Fitting an antibody to a DUF433 domain

How does an antibody cover a greasy patch without stranding the charges around it? That is the problem posed by this DUF433 domain-containing protein from Hyphomicrobiales, where methionine, proline and aromatic side chains sit beside an arginine and several acids. All structures and binding outcomes here come from computation rather than experiment.

The target: MGVDDVLSQDAAIMSGAVVFRGTRVPVSALFAYLGAGDSLDEFLLDFPTVEREQAETAIRLAGEDLERLVDKRAA

The starting antibody Fv: VH: QVQLQQSGAELARPGASVKLSCKASGYTSKAYDINWVKQRTGQGLEWIGEIYPYLGIIYYNEKFKGKATLTADKSSSTAYMQLSSLTSEDSAVYFCTRGSSLEANSPLVEEYWGQGTLVTVSA VL: QAVVTQESALTTSPGETVTLTCRSSTGAVTTSNGANWVQEKPDHLFTGLIGGTSNRLPGVPARFSGSLIGDKAALTITGAQTEDEAIYFCALLYGNEWVFGGGTKLTVL

This is the structural model for those sequences.
């Protein structure tokens, strides 16, 4: 499941924020929860339009992207 | 049982600023937003903007950028709206409402309404 | 900015079915506009009725329903009652901005 399967960006939705596909929930809301020490389960309860698989995939992709940022500097 | 308790009426001079408050109680989802709505006599309703206190997200109606400033204190569950550079056009009743407009199929400006705060701007 | 248009006034009688409409200046109203319906009674008493086009809010009588009819959002009151005499506003979402209609004064005689 790639980024285009879980995230979308459309100027007509939340002023072009990056959201979970099929929802109005910004991906930044997930990371606001996790960064505050809240669980993924708590996030999913509060944002029921987001599927668990979407959130888990976003977390994985974010971690991979952070690693790529470090690798990019090394090149 | 969600309740939105708004601050009392304001009487102000042109050019001044006022700060209105809206305290939420009773229901405490972290995902909540607070919307602000203006009602002038005979003019209907205008959406001013929304704030998501827990997420740190604020959106404004373009018409009210520079006029209204939304802030919140999430520890007290209180949202604030400051109106600056007041003119007679700012005389209105201002409402806060609570919903969860991040739900894809359930935009929620409307679910819980505060009692309104009257702002009167007069020379 | 988009303009949202409602009937200025409608008259009905107890027991009749009445439909209020909500038109967008930008085209057909869709579920993406998330139509909301709000009732205002005297002394600025606002009560939310419908959110997300058709979702009746908790505590709202079953006679209130929301839908899309043609190019418009609609609020239907099936079997209107005298206490339904009020001003009804719709609001439509455009991106992250809500735009209210001018309100419909419903008279029940």
């Amino acid at each position: 499941m790639g980024v285009d399967d879980v995230l979308s960006q459309d100027a007509a939705i939340m002023s072009g924020a990056v959201v979970f596909r099929g929802t109005r929930v910004p991906v930044s809301a997930l990371f606001a929860y996790l960064g505050a020490g809240d669980s993924l389960d708590e996030f999913l309860l509060d944002f029921p339009t987001v599927e668990r698989e979407q959130a888990e995939t976003a977390i994985r992709l974010a971690g991979e992207d952070l690693e790529r940022l470090v690798d990019k500097r090394a090149a | 049982q969600v309740q939105l308790q708004q601050s009392g009426a304001e009487l102000a001079r042109p050019g001044a600023s006022v700060k209105l408050s809206c305290k939420a109680s009773g229901y405490t989802s972290k995902a909540y937003d607070i919307n602000w709505v203006k009602q002038r006599t005979g003019q209907g309703l205008e959406w001013i903007g929304e704030i998501y206190p827990y997420l740190g997200i604020i959106y404004y109606n373009e018409k009210f950028k520079g006029k209204a400033t939304l802030t919140a204190d999430k520890s007290s569950s209180t949202a604030y709206m400051q109106l600056s550079s007041l003119t007679s056009e700012d005389s209105a009743v201002y409402f806060c409402t609570r919903g969860s407009s991040l739900e894809a199929n359930s935009p929620l400006v409307e679910e819980y309404w505060g009692q309104g705060t009257l702002v009167t701007v007069s020379a | 900015q988009a303009v949202v248009t409602q009937e200025s006034a409608l008259t009905t009688s107890p027991g009749e079915t009445v439909t209020l409409t909500c038109r967008s200046s930008t085209g057909a109203v869709t579920t993406s506009n998330g139509a909301n319906w709000v009732q205002e009674k005297p002394d600025h008493l606002f009560t939310g009725l419908i959110g997300g086009t058709s979702n009746r809010l908790p505590g709202v009588p079953a006679r209130f329903s929301g839908s899309l009819i043609g190019d418009k959002a609609a609020l239907t009151i099936t079997g209107a009652q005298t206490e339904d005499e009020a001003i009804y506003f719709c609001a439509l979402l455009y991106g992250n901005e809500w735009v209210f209609g001018g309100g419909t004064k419903l008279t029940v005689l």

Numbering runs sequentially along each chain, with VH and VL marking antibody residues. Each variant is built on and compared with the baseline, the best design so far.

1. VH L55Q + VH Y59F + VL N96Q. L55 rests on target A29, Y33 and F47; Y59 and N96 touch target M14, and N96 hydrogen-bonds to S15. Predicted binding deteriorates, so the baseline stands. Q96 loses that bond, while Q55 puts a polar amide against leucine's largely nonpolar neighbors. Either could be costly.

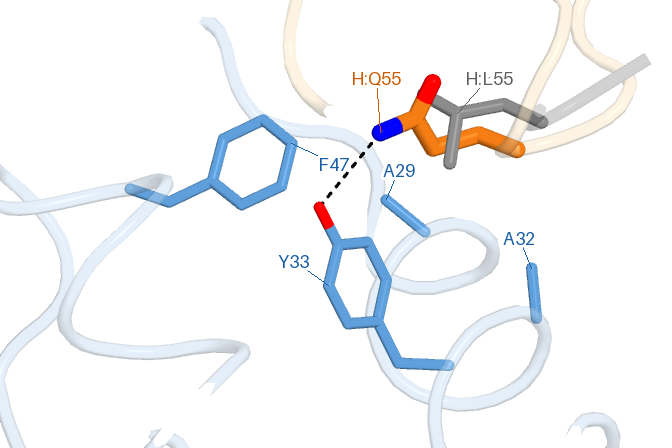
VH L55Q beside target A29, Y33 and F47, with the old side chain gray, the new one orange and target residues blue. In every panel, a dashed line is a polar contact in that particular model; the text follows the consensus of the predictions, so the two can differ.

2. VH S101G + VH L102R. In CDR-H3, the S101 backbone hydrogen-bonds to target R24, and L102 lies against M14, P26 and F47. The pair is predicted to be very harmful and is dropped. No reliable pose emerges. Arginine probably suits this greasy patch poorly, and glycine may loosen the loop.

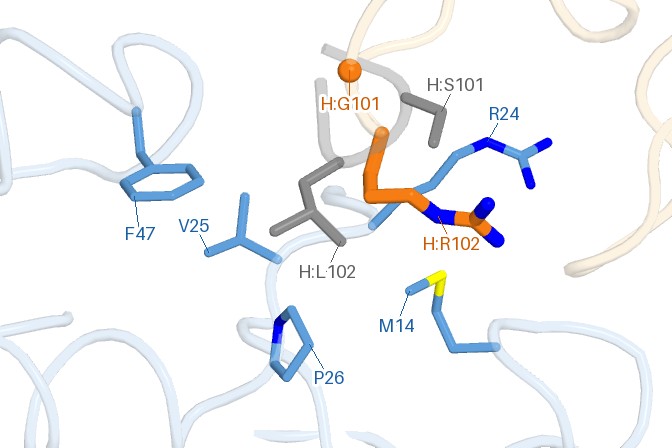
VH L102R + VH S101G near target M14, R24, P26 and F47.

3. VH L102I + VL Y94F. L102 covers that same patch, while Y94 has no stable target contact. Modeled binding is about equal, and the baseline stays. Isoleucine keeps leucine's partners. VH E103 gains a hydrogen bond to target T49, but VH S101 loses its bond to R24, perhaps an even trade.

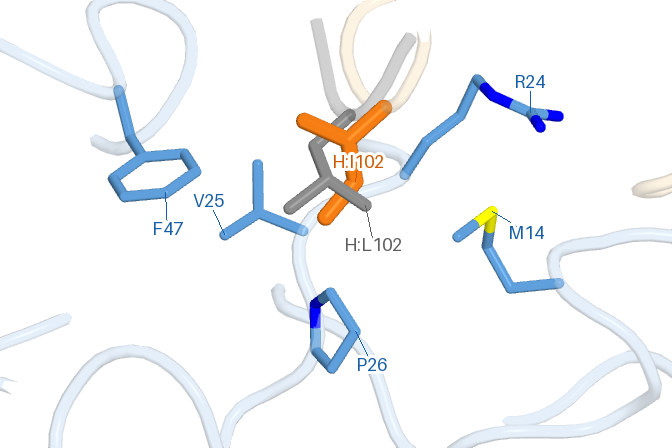
VH L102I among target M14, V25, P26 and F47.

4. VH K30Y + VH A104V. K30 forms salt bridges with target D38 and E42, and A104 touches target T23 and T49. Predicted affinity falls, and neither change is kept. The pose is uncertain, though removing a positive charge beside two acids is a plausible cause.

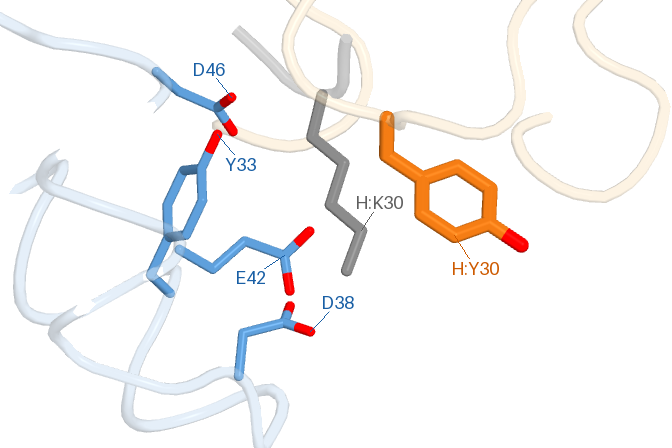
VH K30Y near target D38 and E42.

5. VH S100N + VH L102I. S100 makes no lasting target contact; L102 sits on target M14, P26 and F47. The modeled pair appears to enhance binding and becomes the baseline. I102 adds target V25, while VH E103 gains F47 and a hydrogen bond to T49. N100 makes no steady contact but might shape the loop, since isoleucine brought no gain in variant 3.

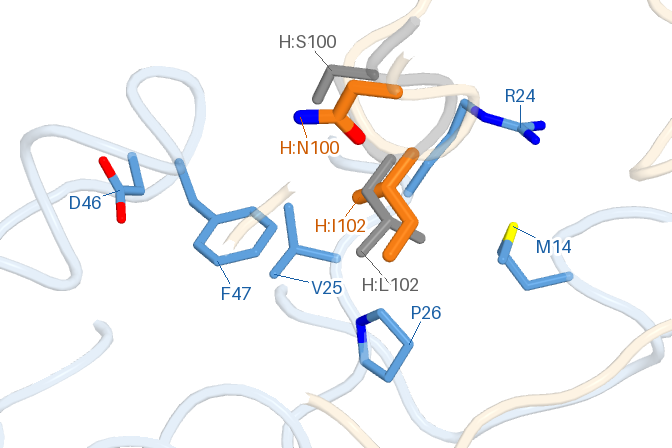
VH L102I + VH S100N near target M14, V25, P26 and F47.

6. VH A31L + VH S101G + VH E103D. A31 touches target D46 and F47, S101 bonds to R24, and E103 lies along F47, P48 and T49, hydrogen-bonding to the last. Predicted binding deteriorates sharply, and the variant is discarded. With no dependable pose, crowding by leucine, a looser loop and aspartate's shorter reach are only guesses.

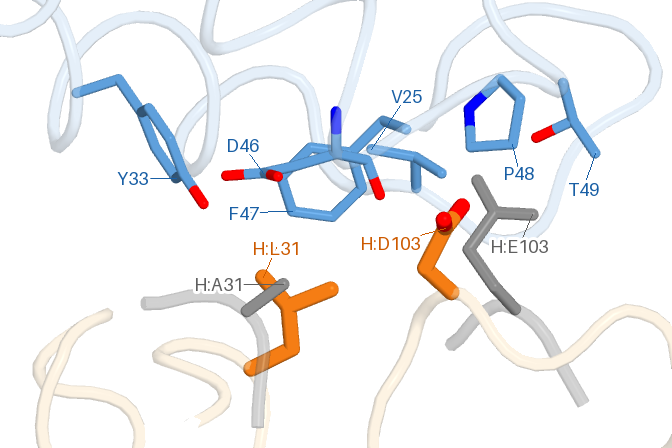
VH E103D + VH A31L near target D46, F47 and T49.

7. VH A31V + VH Y54S + VH S101K. A31 meets target D46 and F47, Y54 leans on Y33 and hydrogen-bonds to D38, and S101 holds R24. The combination is predicted to be harmful and is set aside. V31 and K101 preserve those contacts, but S54 loses both partners, making the missing ring the likeliest cause.

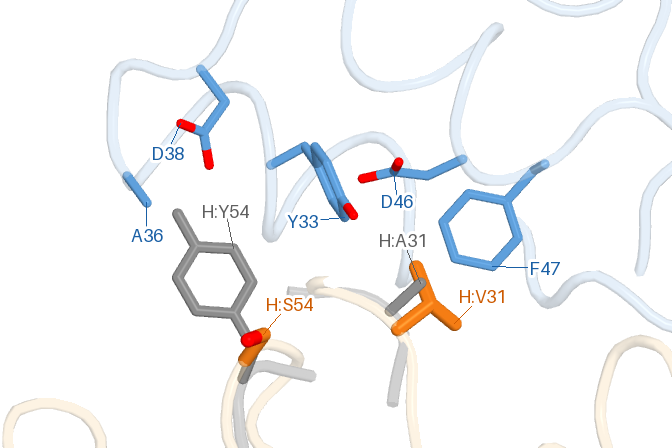
VH A31V + VH Y54S near target Y33, D38 and F47.

8. VH Y54F + VH I57L. Y54 contacts target Y33 and D38, while I57 only grazes P26 and S28. Computed binding comes out better, giving a new baseline. F54 trades the D38 hydrogen bond for packing against target A32 and A36 alongside Y33, a reasonable home for a nonpolar ring. L57 still only grazes the target, but could share the credit.

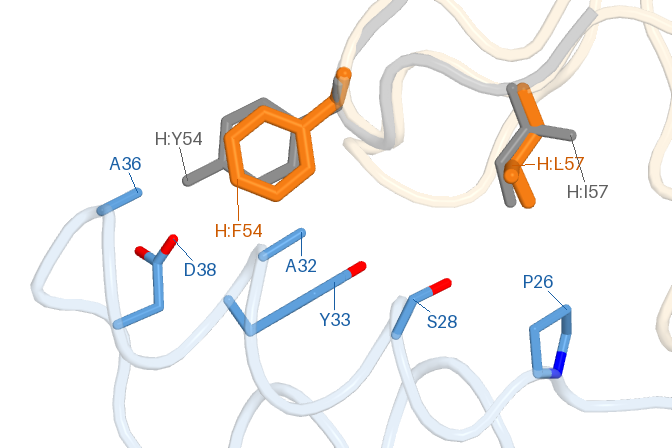
VH Y54F + VH I57L near target P26, A32, Y33 and A36.

9. VH F54Y + VL N33H. F54 nestles against target A32, Y33 and A36; N33 has no steady partner on the target. Predicted affinity stays about where it was, as does the baseline. Tyrosine recovers the D38 bond and gives up the alanines, suggesting that the two rings offer comparable solutions.

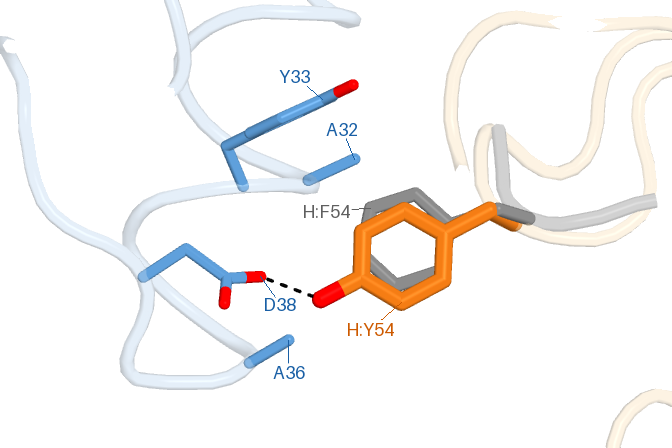
VH F54Y beside target A32, Y33, A36 and D38.

10. VH L55I + VH L57F + VH S106D. L55 touches target A29 and Y33, L57 brushes P26 and S28, and S106 skims P48. In the model, this set appears to impair binding severely, and it is dropped. I55 shifts from A29 to A32, F57 settles on P26 and A29, and D106 has no stable contact. The bulkier ring may displace its neighbor, though the contacts hardly explain so large a loss.

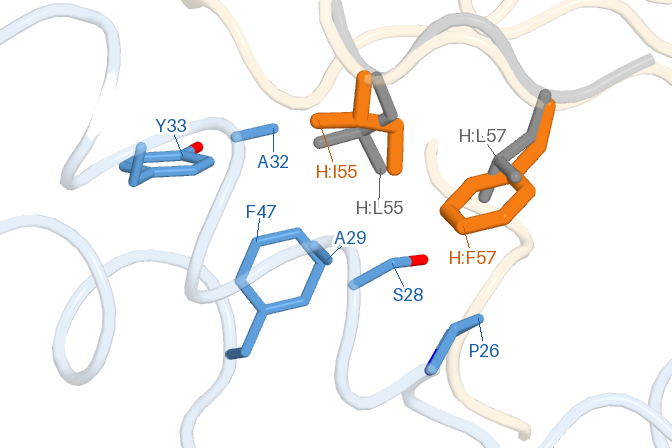
VH L55I + VH L57F near target P26, A29, A32 and Y33.

11. VH Y59I + VH S101E + VH S106W. Y59 covers target M14 and S15, S101 bonds to R24, and S106 brushes P48. Predicted binding deteriorates, leaving the baseline in place. E101 adds a salt bridge to R24, but I59 loses S15, W106 finds no steady partner, and VL N96 rearranges its hydrogen bonds. The new charge pair apparently cannot offset the rest.

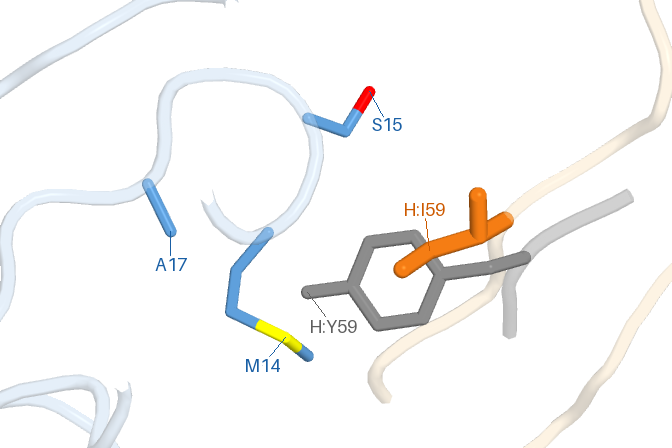
VH Y59I beside target M14 and S15.

12. VH L55F + VH E103R. L55 lies on target A29 and Y33, while E103 spans F47, P48 and T49. The changes are predicted to be highly damaging and are not kept. F55 adds F47, but R103 abandons glutamate's packing and T49 hydrogen bond for a bond to the target D46 backbone. Losing that anchor probably hurts, and VH I102 also slips off V25.

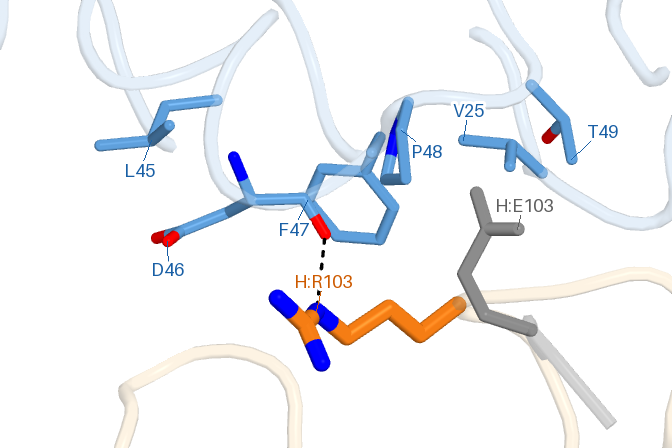
VH E103R near target D46, F47, P48 and T49.

13. VH A31S + VH I102L. A31 touches target D46 and F47, and its backbone bonds to Y33; I102 covers M14, V25, P26 and F47. Modeled binding is weaker, so the baseline holds. S31 retains only F47, and L102 loses V25. Both positions seem to fit less snugly, so the blame cannot be divided.

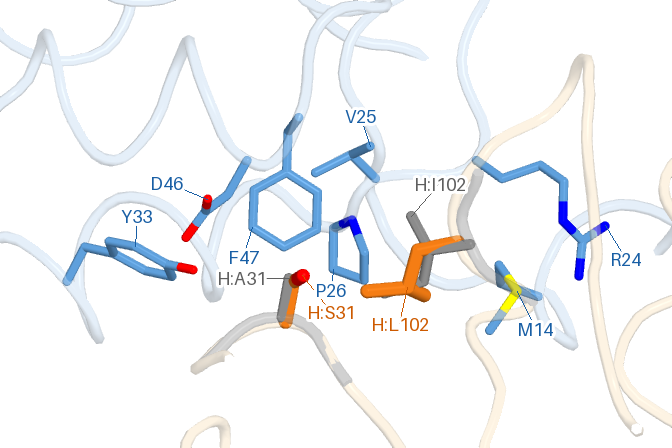
VH I102L + VH A31S near target V25, Y33, D46 and F47.

14. VH D33S + VH F54Y + VH A104P. F54 sits against target A32, Y33 and A36, while D33 and A104 lack steady target contacts. Predicted affinity rises, and this becomes the baseline. Y54 bonds to D38 again, P104 rests on target R24, and VH L55 regains F47. Since tyrosine brought no gain in variant 9, the benefit may come from proline stiffening CDR-H3 or from shedding a negative charge opposite an acidic target.

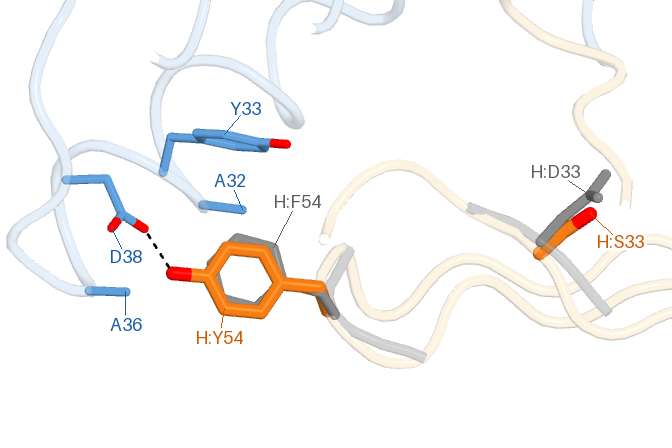
VH F54Y + VH D33S near target Y33, A36 and D38.

15. VH Y54H + VH N100S + VH L108T. Y54 packs against target Y33 and D38, N100 has no stable contact, and L108 grazes target L45 and D46. Modeled binding appears essentially unaffected, and the baseline is retained. Histidine preserves both the Y33 packing and tyrosine's hydrogen bond to D38, while S100 and T108 stay clear. N100 therefore seems dispensable in this setting.

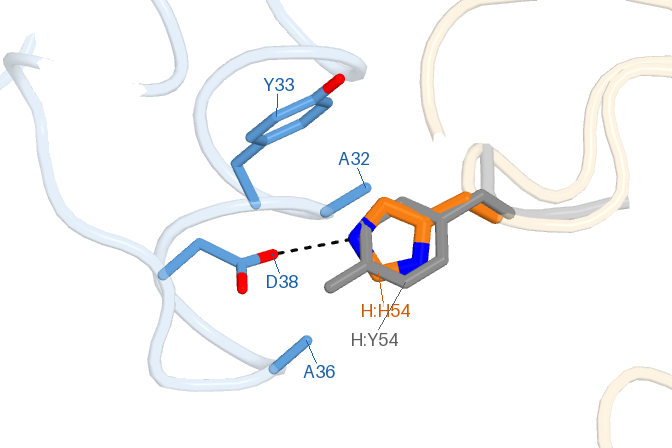
VH Y54H beside target Y33 and D38.

The best design is variant 14, with a confidently modeled interface and far better predicted binding than the start. Its net changes, all in VH, are D33S + I57L + S100N + L102I + A104P.

Its sequence: VH: QVQLQQSGAELARPGASVKLSCKASGYTSKAYSINWVKQRTGQGLEWIGEIYPYLGLIYYNEKFKGKATLTADKSSSTAYMQLSSLTSEDSAVYFCTRGNSIEPNSPLVEEYWGQGTLVTVSA VL: QAVVTQESALTTSPGETVTLTCRSSTGAVTTSNGANWVQEKPDHLFTGLIGGTSNRLPGVPARFSGSLIGDKAALTITGAQTEDEAIYFCALLYGNEWVFGGGTKLTVL

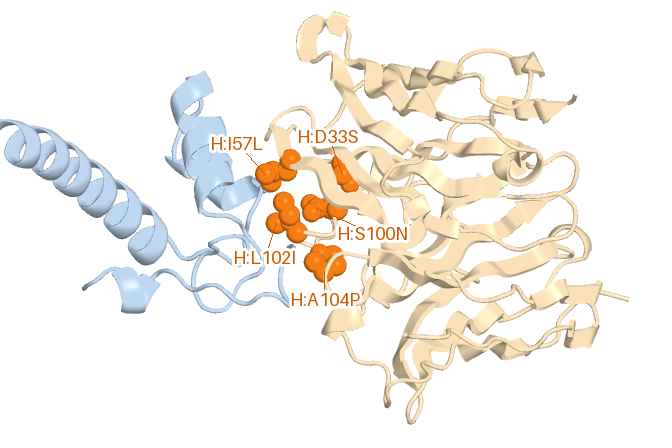
The final complex, with the target pale blue, the antibody pale orange and side chains that differ from the start as orange spheres.

So what does this target want? The predictions favor a nonpolar center: isoleucine at VH 102 against target M14, V25, P26 and F47, leucine at VH 55 against A29, Y33 and F47, and a small alanine at VH 31. VH 54 calls for a ring beside target Y33, with tyrosine, phenylalanine and histidine all tolerated.

Around that center, they favor VH K30 facing target D38 and E42, VH E103 bonding to T49, and VH Y59 with VL N96 at M14 and S15. Target R24 bonds to the backbones of VH S101 and VL G95, with VH P104 alongside.

Because changes always come in groups, the warnings are inferences. The predictions argue against arginine at VH 102 or 103, glycine at VH 101, and removing the VH 30 charge or the VH 54 ring. Every variant that replaces VH A31 or L55 also scores worse, even when it adds a contact.